# Reshaping a minibinder against an Acidobacteriota cyclase family protein

The starting design is a 73-residue minibinder that lays a strand alongside a strand of its target, a cyclase family protein from an Acidobacteriota bacterium.

Target sequence: MPRSLLLSGIGEERAVFPFHCYAVGMIRRIDLDHGQRDDSSDTSAPLYSLPIIVLASVGPMRHEVNVPFHDSQVKGKAVLIQTGWDVRWGTEAYWEPGPFLSDELIFRLVRSGVGVVGVDFWITGKRQTDLIPGGKIPIVENLGDLSTLPRWGSIFHVMPLQSGVRAYVEITS

Starting binder sequence: MVLPLGFTLVNGTLIIRAMPYDMSGNTPAQREARRILRRIQAARQRGDDDEARRLGKRLHRLIAANPEDFKRR

Predicted starting complex, target first:
């Protein structure tokens, strides 16, 4: 069995069975807004369309979120911070005091040139946003289950709706 | 400039709310939900996290009590 090497630049290959290649990536969407609304998906341009990096903050007692990353990994990206708080969505417990971004994390995200931050909890106004000088990074809150996403390489989309936004990740294979 | 309902500016930071429920109709529950969301927006803009929390709980109770008005898709 010849190694059919279709890597770029190395096309040595014994083509025993020619094929018609319909090679297009399959596009799959993972909704992150706790529901799927498609009534406005094509009415306007996305507000943001950025490659993701998912950073998990694990541990049952950590409300002050600080996740490790290399600054170069996050530049220009949608940094999605997974805490697991989303399991409370739809209950009163969701609105109890929960995760918040640490001062150090906020500073590093701003310094690193992150394009948008996504979180699976709600943002309190004074405690967290008072530390983001000039409001340089928008934050998308109330995201759903981030544990099902690829960690890198997929595109996070934020689409306007009448009463908020649709947030989802587009996966191409 | 008036921000759309799912957008709130807090100390210059844009907070964007993912919206899981259909609130485009005009049932009494849907109208009340939009009123609650606007109150949440205002409370967040002035830094009143306690009021925003109360209103969030109220919103979730309203949605839970009216499942036919707030279908998720």
């Amino acid at each position: 069995m010849p190694r059919s090497l279709l890597l770029s630049g190395i096309g040595e290959e014994r083509a025993v069975f020619p094929f018609h290649c319909y090679a297009v990536g399959m596009i799959r969407r993972i909704d992150l807004d706790h529901g799927q609304r498609d009534d406005s998906s094509d009415t306007s341009a996305p507000l943001y369309s950025l490659p993701i990096i998912v950073l998990a903050s694990v541990g049952p007692m950590r409300h002050e979120v600080n996740v490790p990353f290399h600054d170069s990994q996050v530049k220009g990206k949608a940094v999605l911070i997974q805490t697991g708080w989303d399991v409370r969505w739809g209950t009163e417990a969701y609105w109890e005091p929960g995760p918040f971004l640490s001062d150090e994390l906020i500073f590093r995200l701003v310094r690193s040139g992150v394009g948008v931050v996504g979180v699976d909890f709600w943002i309190t106004g004074k405690r967290q946003t008072d530390l983001i000088p000039g409001g340089k990074i928008p934050i998308v809150e109330n995201l759903g289950d981030l544990s099902t996403l690829p960690r890198w390489g997929s595109i996070f989309h934020v689409m306007p709706l009448q009463s908020g936004v649709r947030a989802y990740v587009e996966i191409t294979s | 400039m008036v921000l759309p309902l799912g957008f709130t500016l807090v100390n210059g930071t844009l907070i964007i709310r993912a919206m899981p429920y259909d609130m485009s109709g005009n049932t009494p529950a849907q109208r009340e939900a939009r009123r609650i969301l606007r109150r949440i927006q205002a409370a967040r803009q002035r830094g009143d996290d306690d009021e925003a929390r109360r209103l969030g709980k109220r919103l979730h109770r309203l949605i839970a009590a009216n499942p036919e008005d707030f279908k998720r898709r």

Binder L14, I16 and A18 form backbone hydrogen bonds with target I139 and E141. Nearby, the binder's second helix lies against target E92, W95 and E96. However believable they look, all structures and binding effects here are computed, not measured.

Each variant is built on the running best and compared with it, beginning with the starting design.

## F to M at position 7 and G to M at position 47

Problem: What happens with methionine in both the binder's first strand and the loop between its helices?

Solution: The pair is predicted to leave binding about the same. M7 rests against target L47 and V165, as phenylalanine did, while binder residue 47 still only grazes target K126. Neither substitution is kept.

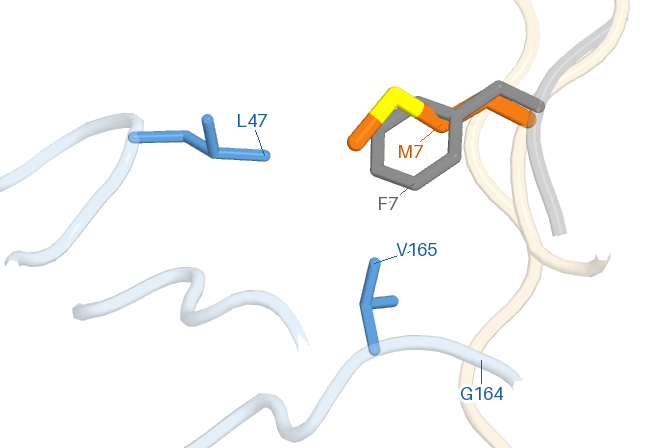
F to M at position 7 near target L47, G164 and V165, with the old side chain gray, the new one orange and target residues blue. Dashes in these pictures mark polar contacts in a single prediction; the description keeps to bonds found in a majority of the models.

## G to H at position 47

Problem: How does histidine fare in that loop?

Solution: No real change in binding is predicted. H47 makes fuller contact with target K126 than glycine did, but touching this flexible lysine seems to be worth little. Glycine stays.

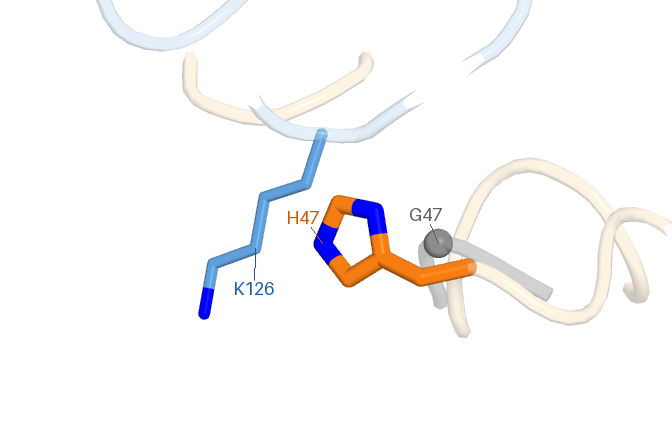
G to H at position 47 near target K126.

## T to Q at position 13

Problem: Does a longer polar side chain in the second strand make a difference?

Solution: The complex is predicted to be about as stable as before. Q13 keeps threonine's contacts with target T129 and I139, reaches I132 and hydrogen-bonds to the I137 backbone. Losses elsewhere, including binder R17's backbone bond to target V165, may offset these gains. Threonine stays.

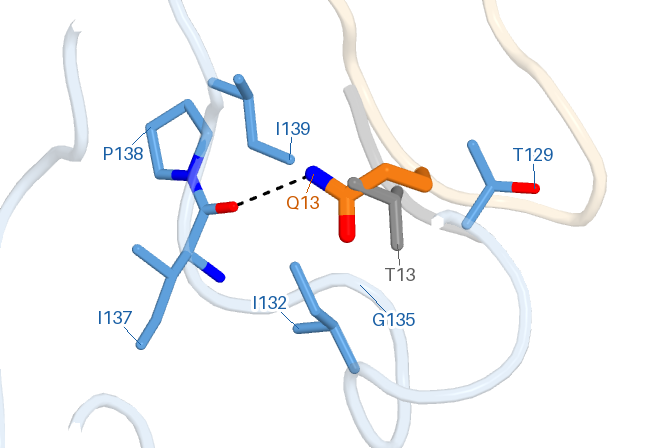
T to Q at position 13 near target T129, I132, I137 and I139.

## G to Y at position 6

Problem: What does an aromatic ring do in the loop before the first strand?

Solution: This substitution is predicted to boost binding. Glycine hardly reached target S163 and G164, whereas tyrosine lies against both, and its broad ring plausibly covers this stretch of small residues well. Binder I16 also gains contacts with target Y48 and V158. The variant becomes the running best.

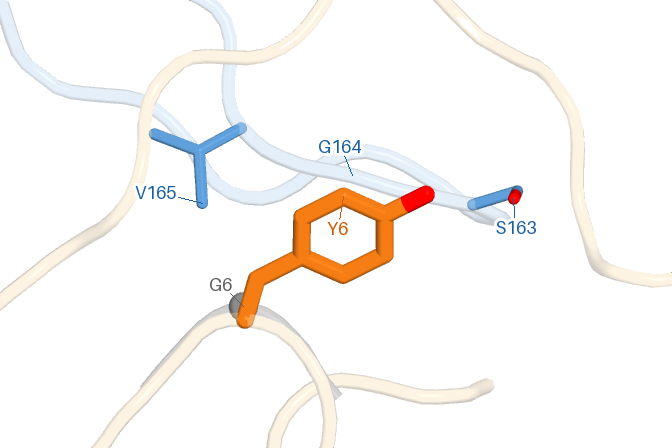
G to Y at position 6 near target S163, G164 and V165.

## I to V at position 15 and R to P at position 44

Problem: What follows from a smaller residue in the second strand together with proline in the first helix?

Solution: Predicted binding holds roughly steady. V15 retains contact with target I123 and E141 but loses T129. P44 gives up arginine's hydrogen bond to the target I123 backbone and its salt bridge with E141. The contacts do not explain why these losses cost so little. The pair is set aside.

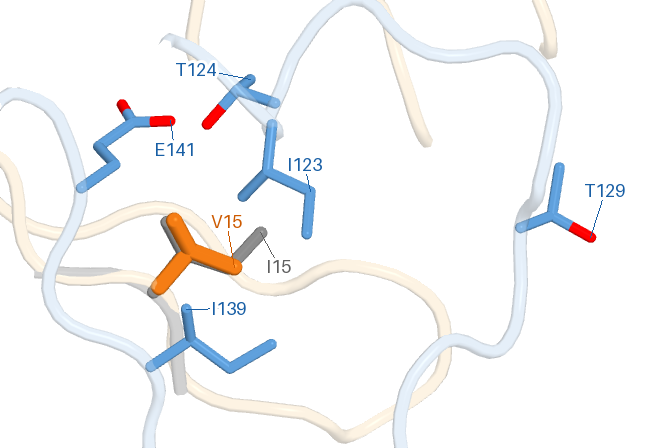
I to V at position 15 near target I123, T129 and E141.

## L to N at position 14

Problem: How does a small amide serve in the second strand?

Solution: Asparagine is predicted to destabilize the complex greatly. Leucine sat against target P138 and shared a backbone hydrogen bond with I139. Now the binder adopts a different pose, with N14 merely brushing target S173. Losing a nonpolar anchor may have loosened the strand pairing. Leucine stays.

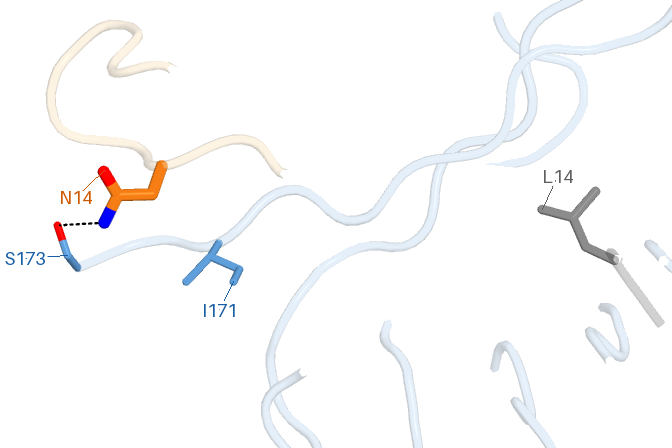
L to N at position 14, with the old binder laid onto the new pose, near target I171 and S173.

## V to R at position 10

Problem: What does a long, positive side chain do in the first strand?

Solution: It is predicted to diminish binding. Valine touched target T129, but arginine meets K126 instead. A snug contact is apparently traded for an unfavorable meeting of like charges, and the substitution is dropped.

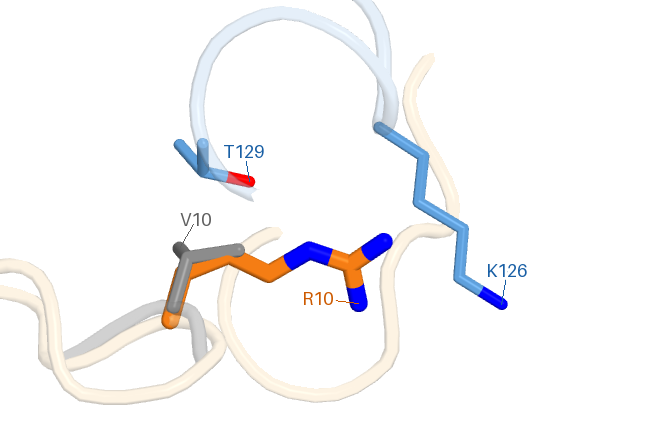
V to R at position 10 near target K126 and T129.

## L to V at position 14

Problem: What if this strand position stays hydrophobic but shrinks?

Solution: Valine is predicted to destabilize the complex. The backbone bond to target I139 survives, but the contact with P138 goes, as does binder I16's with target V158. Valine seems too short for the job, so leucine remains.

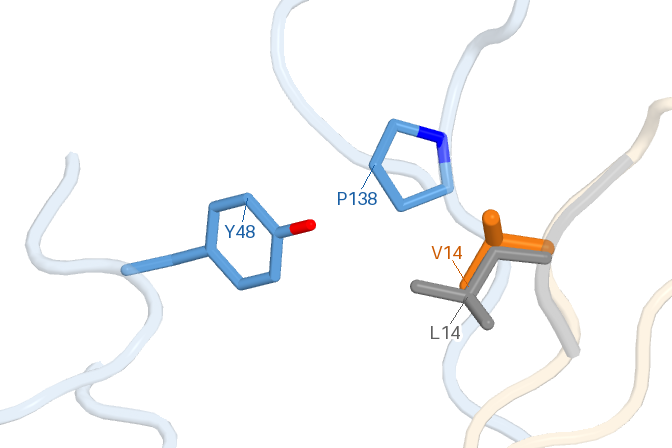
L to V at position 14 near target Y48 and P138.

## I to L at position 15

Problem: Does it matter where this strand residue's side chain branches?

Solution: Moving the branch is predicted to diminish binding. L15 still touches target I123, but exchanges T129 and E141 for I139. Isoleucine and the valine tolerated earlier both branch next to the backbone, a shape that suits strands and may matter here. Isoleucine stays.

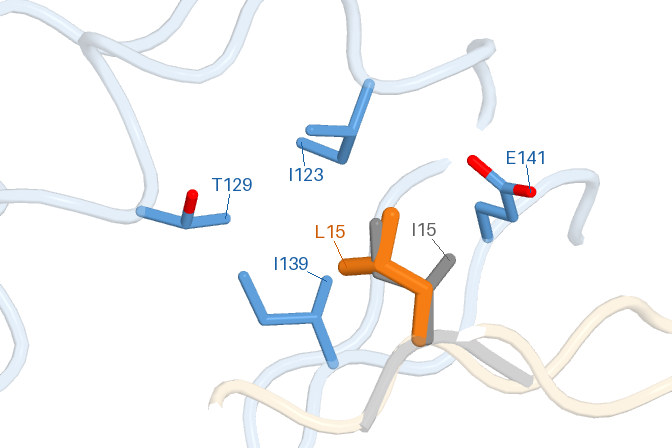
I to L at position 15 near target I123, T129, I139 and E141.

## H to M at position 60

Problem: How does a flexible nonpolar residue fare in the second helix?

Solution: Binding is predicted to be essentially unchanged. In the running best, histidine hydrogen-bonds to the target G90 backbone and touches G90, T91 and E92. Methionine leans on target W95 instead, perhaps an even trade. It is not adopted.

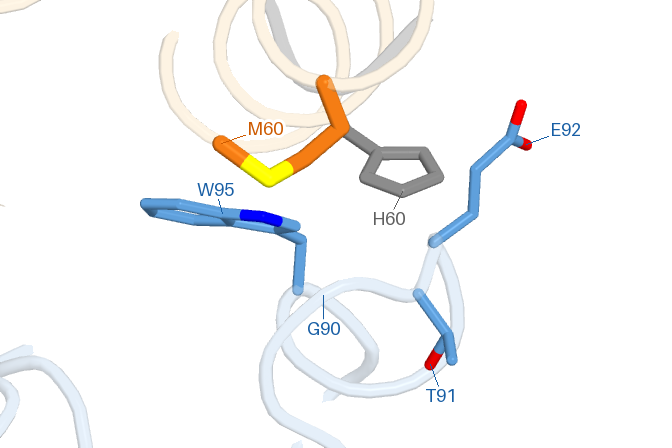
H to M at position 60 near target G90, T91, E92 and W95.

## M to G at position 19

Problem: What comes of removing a side chain just past the second strand?

Solution: Predicted stability hardly moves. Methionine only skimmed target D33, W89, N142 and V165, so there was probably little to lose. Glycine gains a backbone bond to V165, while binder R17 loses its salt bridge with target E141. Methionine stays.

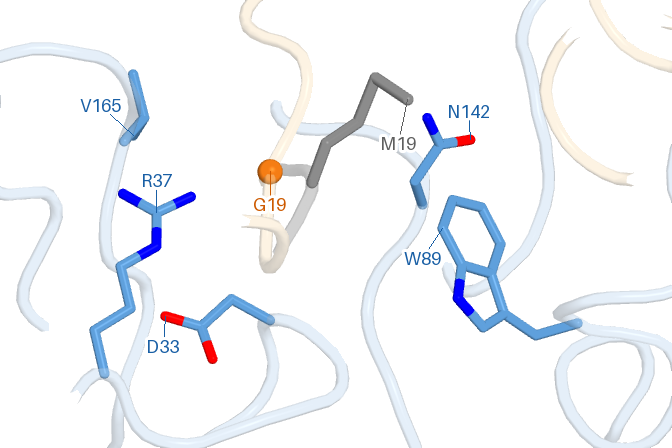
M to G at position 19 near target D33, W89, N142 and V165.

## L to E at position 14

Problem: What about a longer, charged residue at this strand position?

Solution: Glutamate is predicted to diminish binding. It preserves both the target P138 contact and the I139 backbone bond, although binder I15, I16 and R17 lose contacts. Taken with asparagine and valine, this suggests that the site needs both reach and nonpolar character. Leucine is retained.

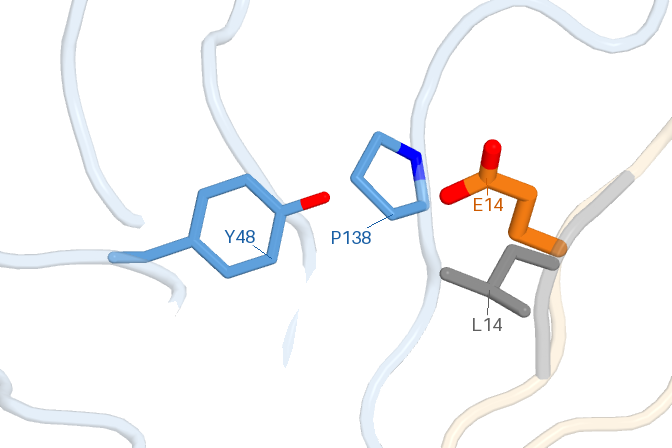
L to E at position 14 near target Y48 and P138.

## R to K at position 44

Problem: Does the choice of positive residue in the first helix matter?

Solution: Lysine is predicted to leave the complex about equally stable. It reproduces arginine's hydrogen bond to the target I123 backbone and its salt bridge with E141. Arginine stays.

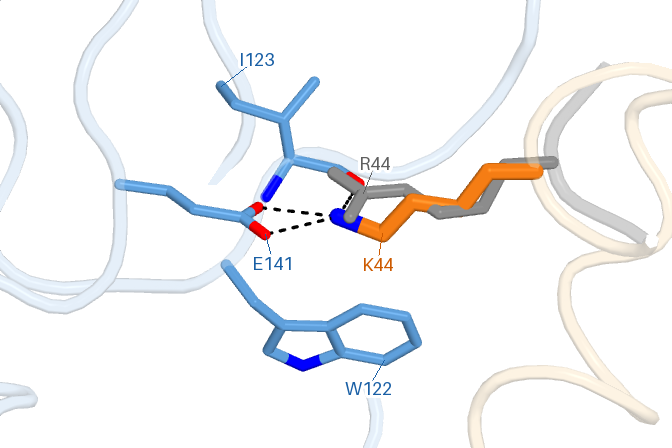
R to K at position 44 near target W122, I123 and E141.

## V to I at position 10 and A to V at position 18

Problem: What does a little more hydrophobic bulk do in the first strand and just after the second?

Solution: Together, the substitutions are predicted to stabilize the complex. I10 touches target T129, as valine did. V18 keeps alanine's contact with target D33 and backbone bond to E141, then adds contacts with N142 and L143 and a backbone hydrogen bond to N142. The new contacts center on position 18, but neither substitution was tested alone, so credit cannot be divided. Both enter the running best.

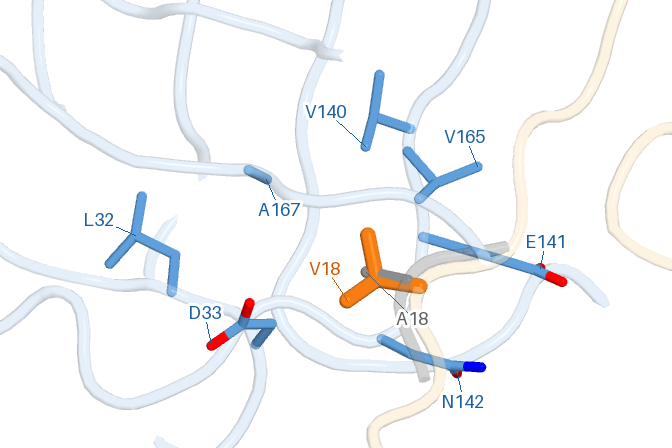
A to V at position 18 near target D33, E141 and N142.

## H to Q at position 60

Problem: How does an amide fare at this helix position?

Solution: Glutamine is predicted to boost binding. It keeps histidine's contacts with target G90, T91 and E92, adds contact with W95, and hydrogen-bonds to both W95 and the G90 backbone. An amide can donate and accept hydrogen bonds at once, which may let it bridge partners that methionine cannot. This variant becomes the running best.

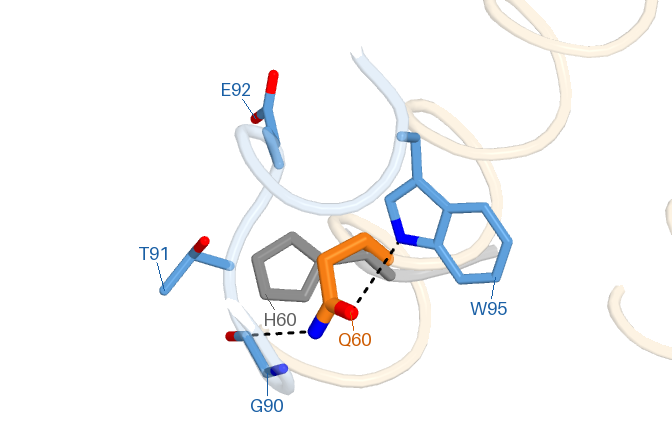
H to Q at position 60 near target G90, T91, E92 and W95.

## What this target wants

The best design overall carries G to Y at position 6, V to I at position 10, A to V at position 18 and H to Q at position 60. It is predicted to bind far better than the starting design, with a confidently modelled interface.

Final binder sequence: MVLPLYFTLINGTLIIRVMPYDMSGNTPAQREARRILRRIQAARQRGDDDEARRLGKRLQRLIAANPEDFKRR

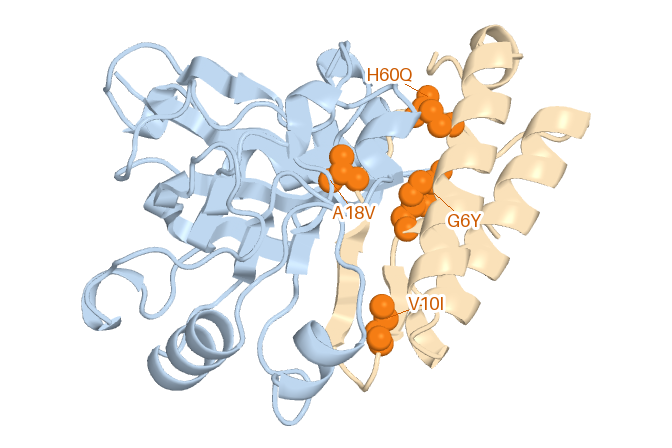
The whole final complex, with the target pale blue, the binder pale orange and side chains that differ from the start as orange spheres.

The predictions favor a hydrophobic binder strand paired with target I139 to E141. Leucine suits position 14, against target P138, and a side chain branched next to the backbone suits position 15. Binder I16, never varied, lies against target Y48, V140, V158 and V165.

Around that strand, they favor tyrosine at position 6 over target S163 and G164, the branched nonpolar pair I10 and V18 near target T129 and N142, and glutamine at position 60 between target G90 and W95. Binder positions 7, 13, 19, 44 and 47 appear tolerant of the substitutions tried.

The choices the predictions disfavor are shorter or polar residues at binder position 14, leucine at position 15, and arginine at position 10, close to target K126.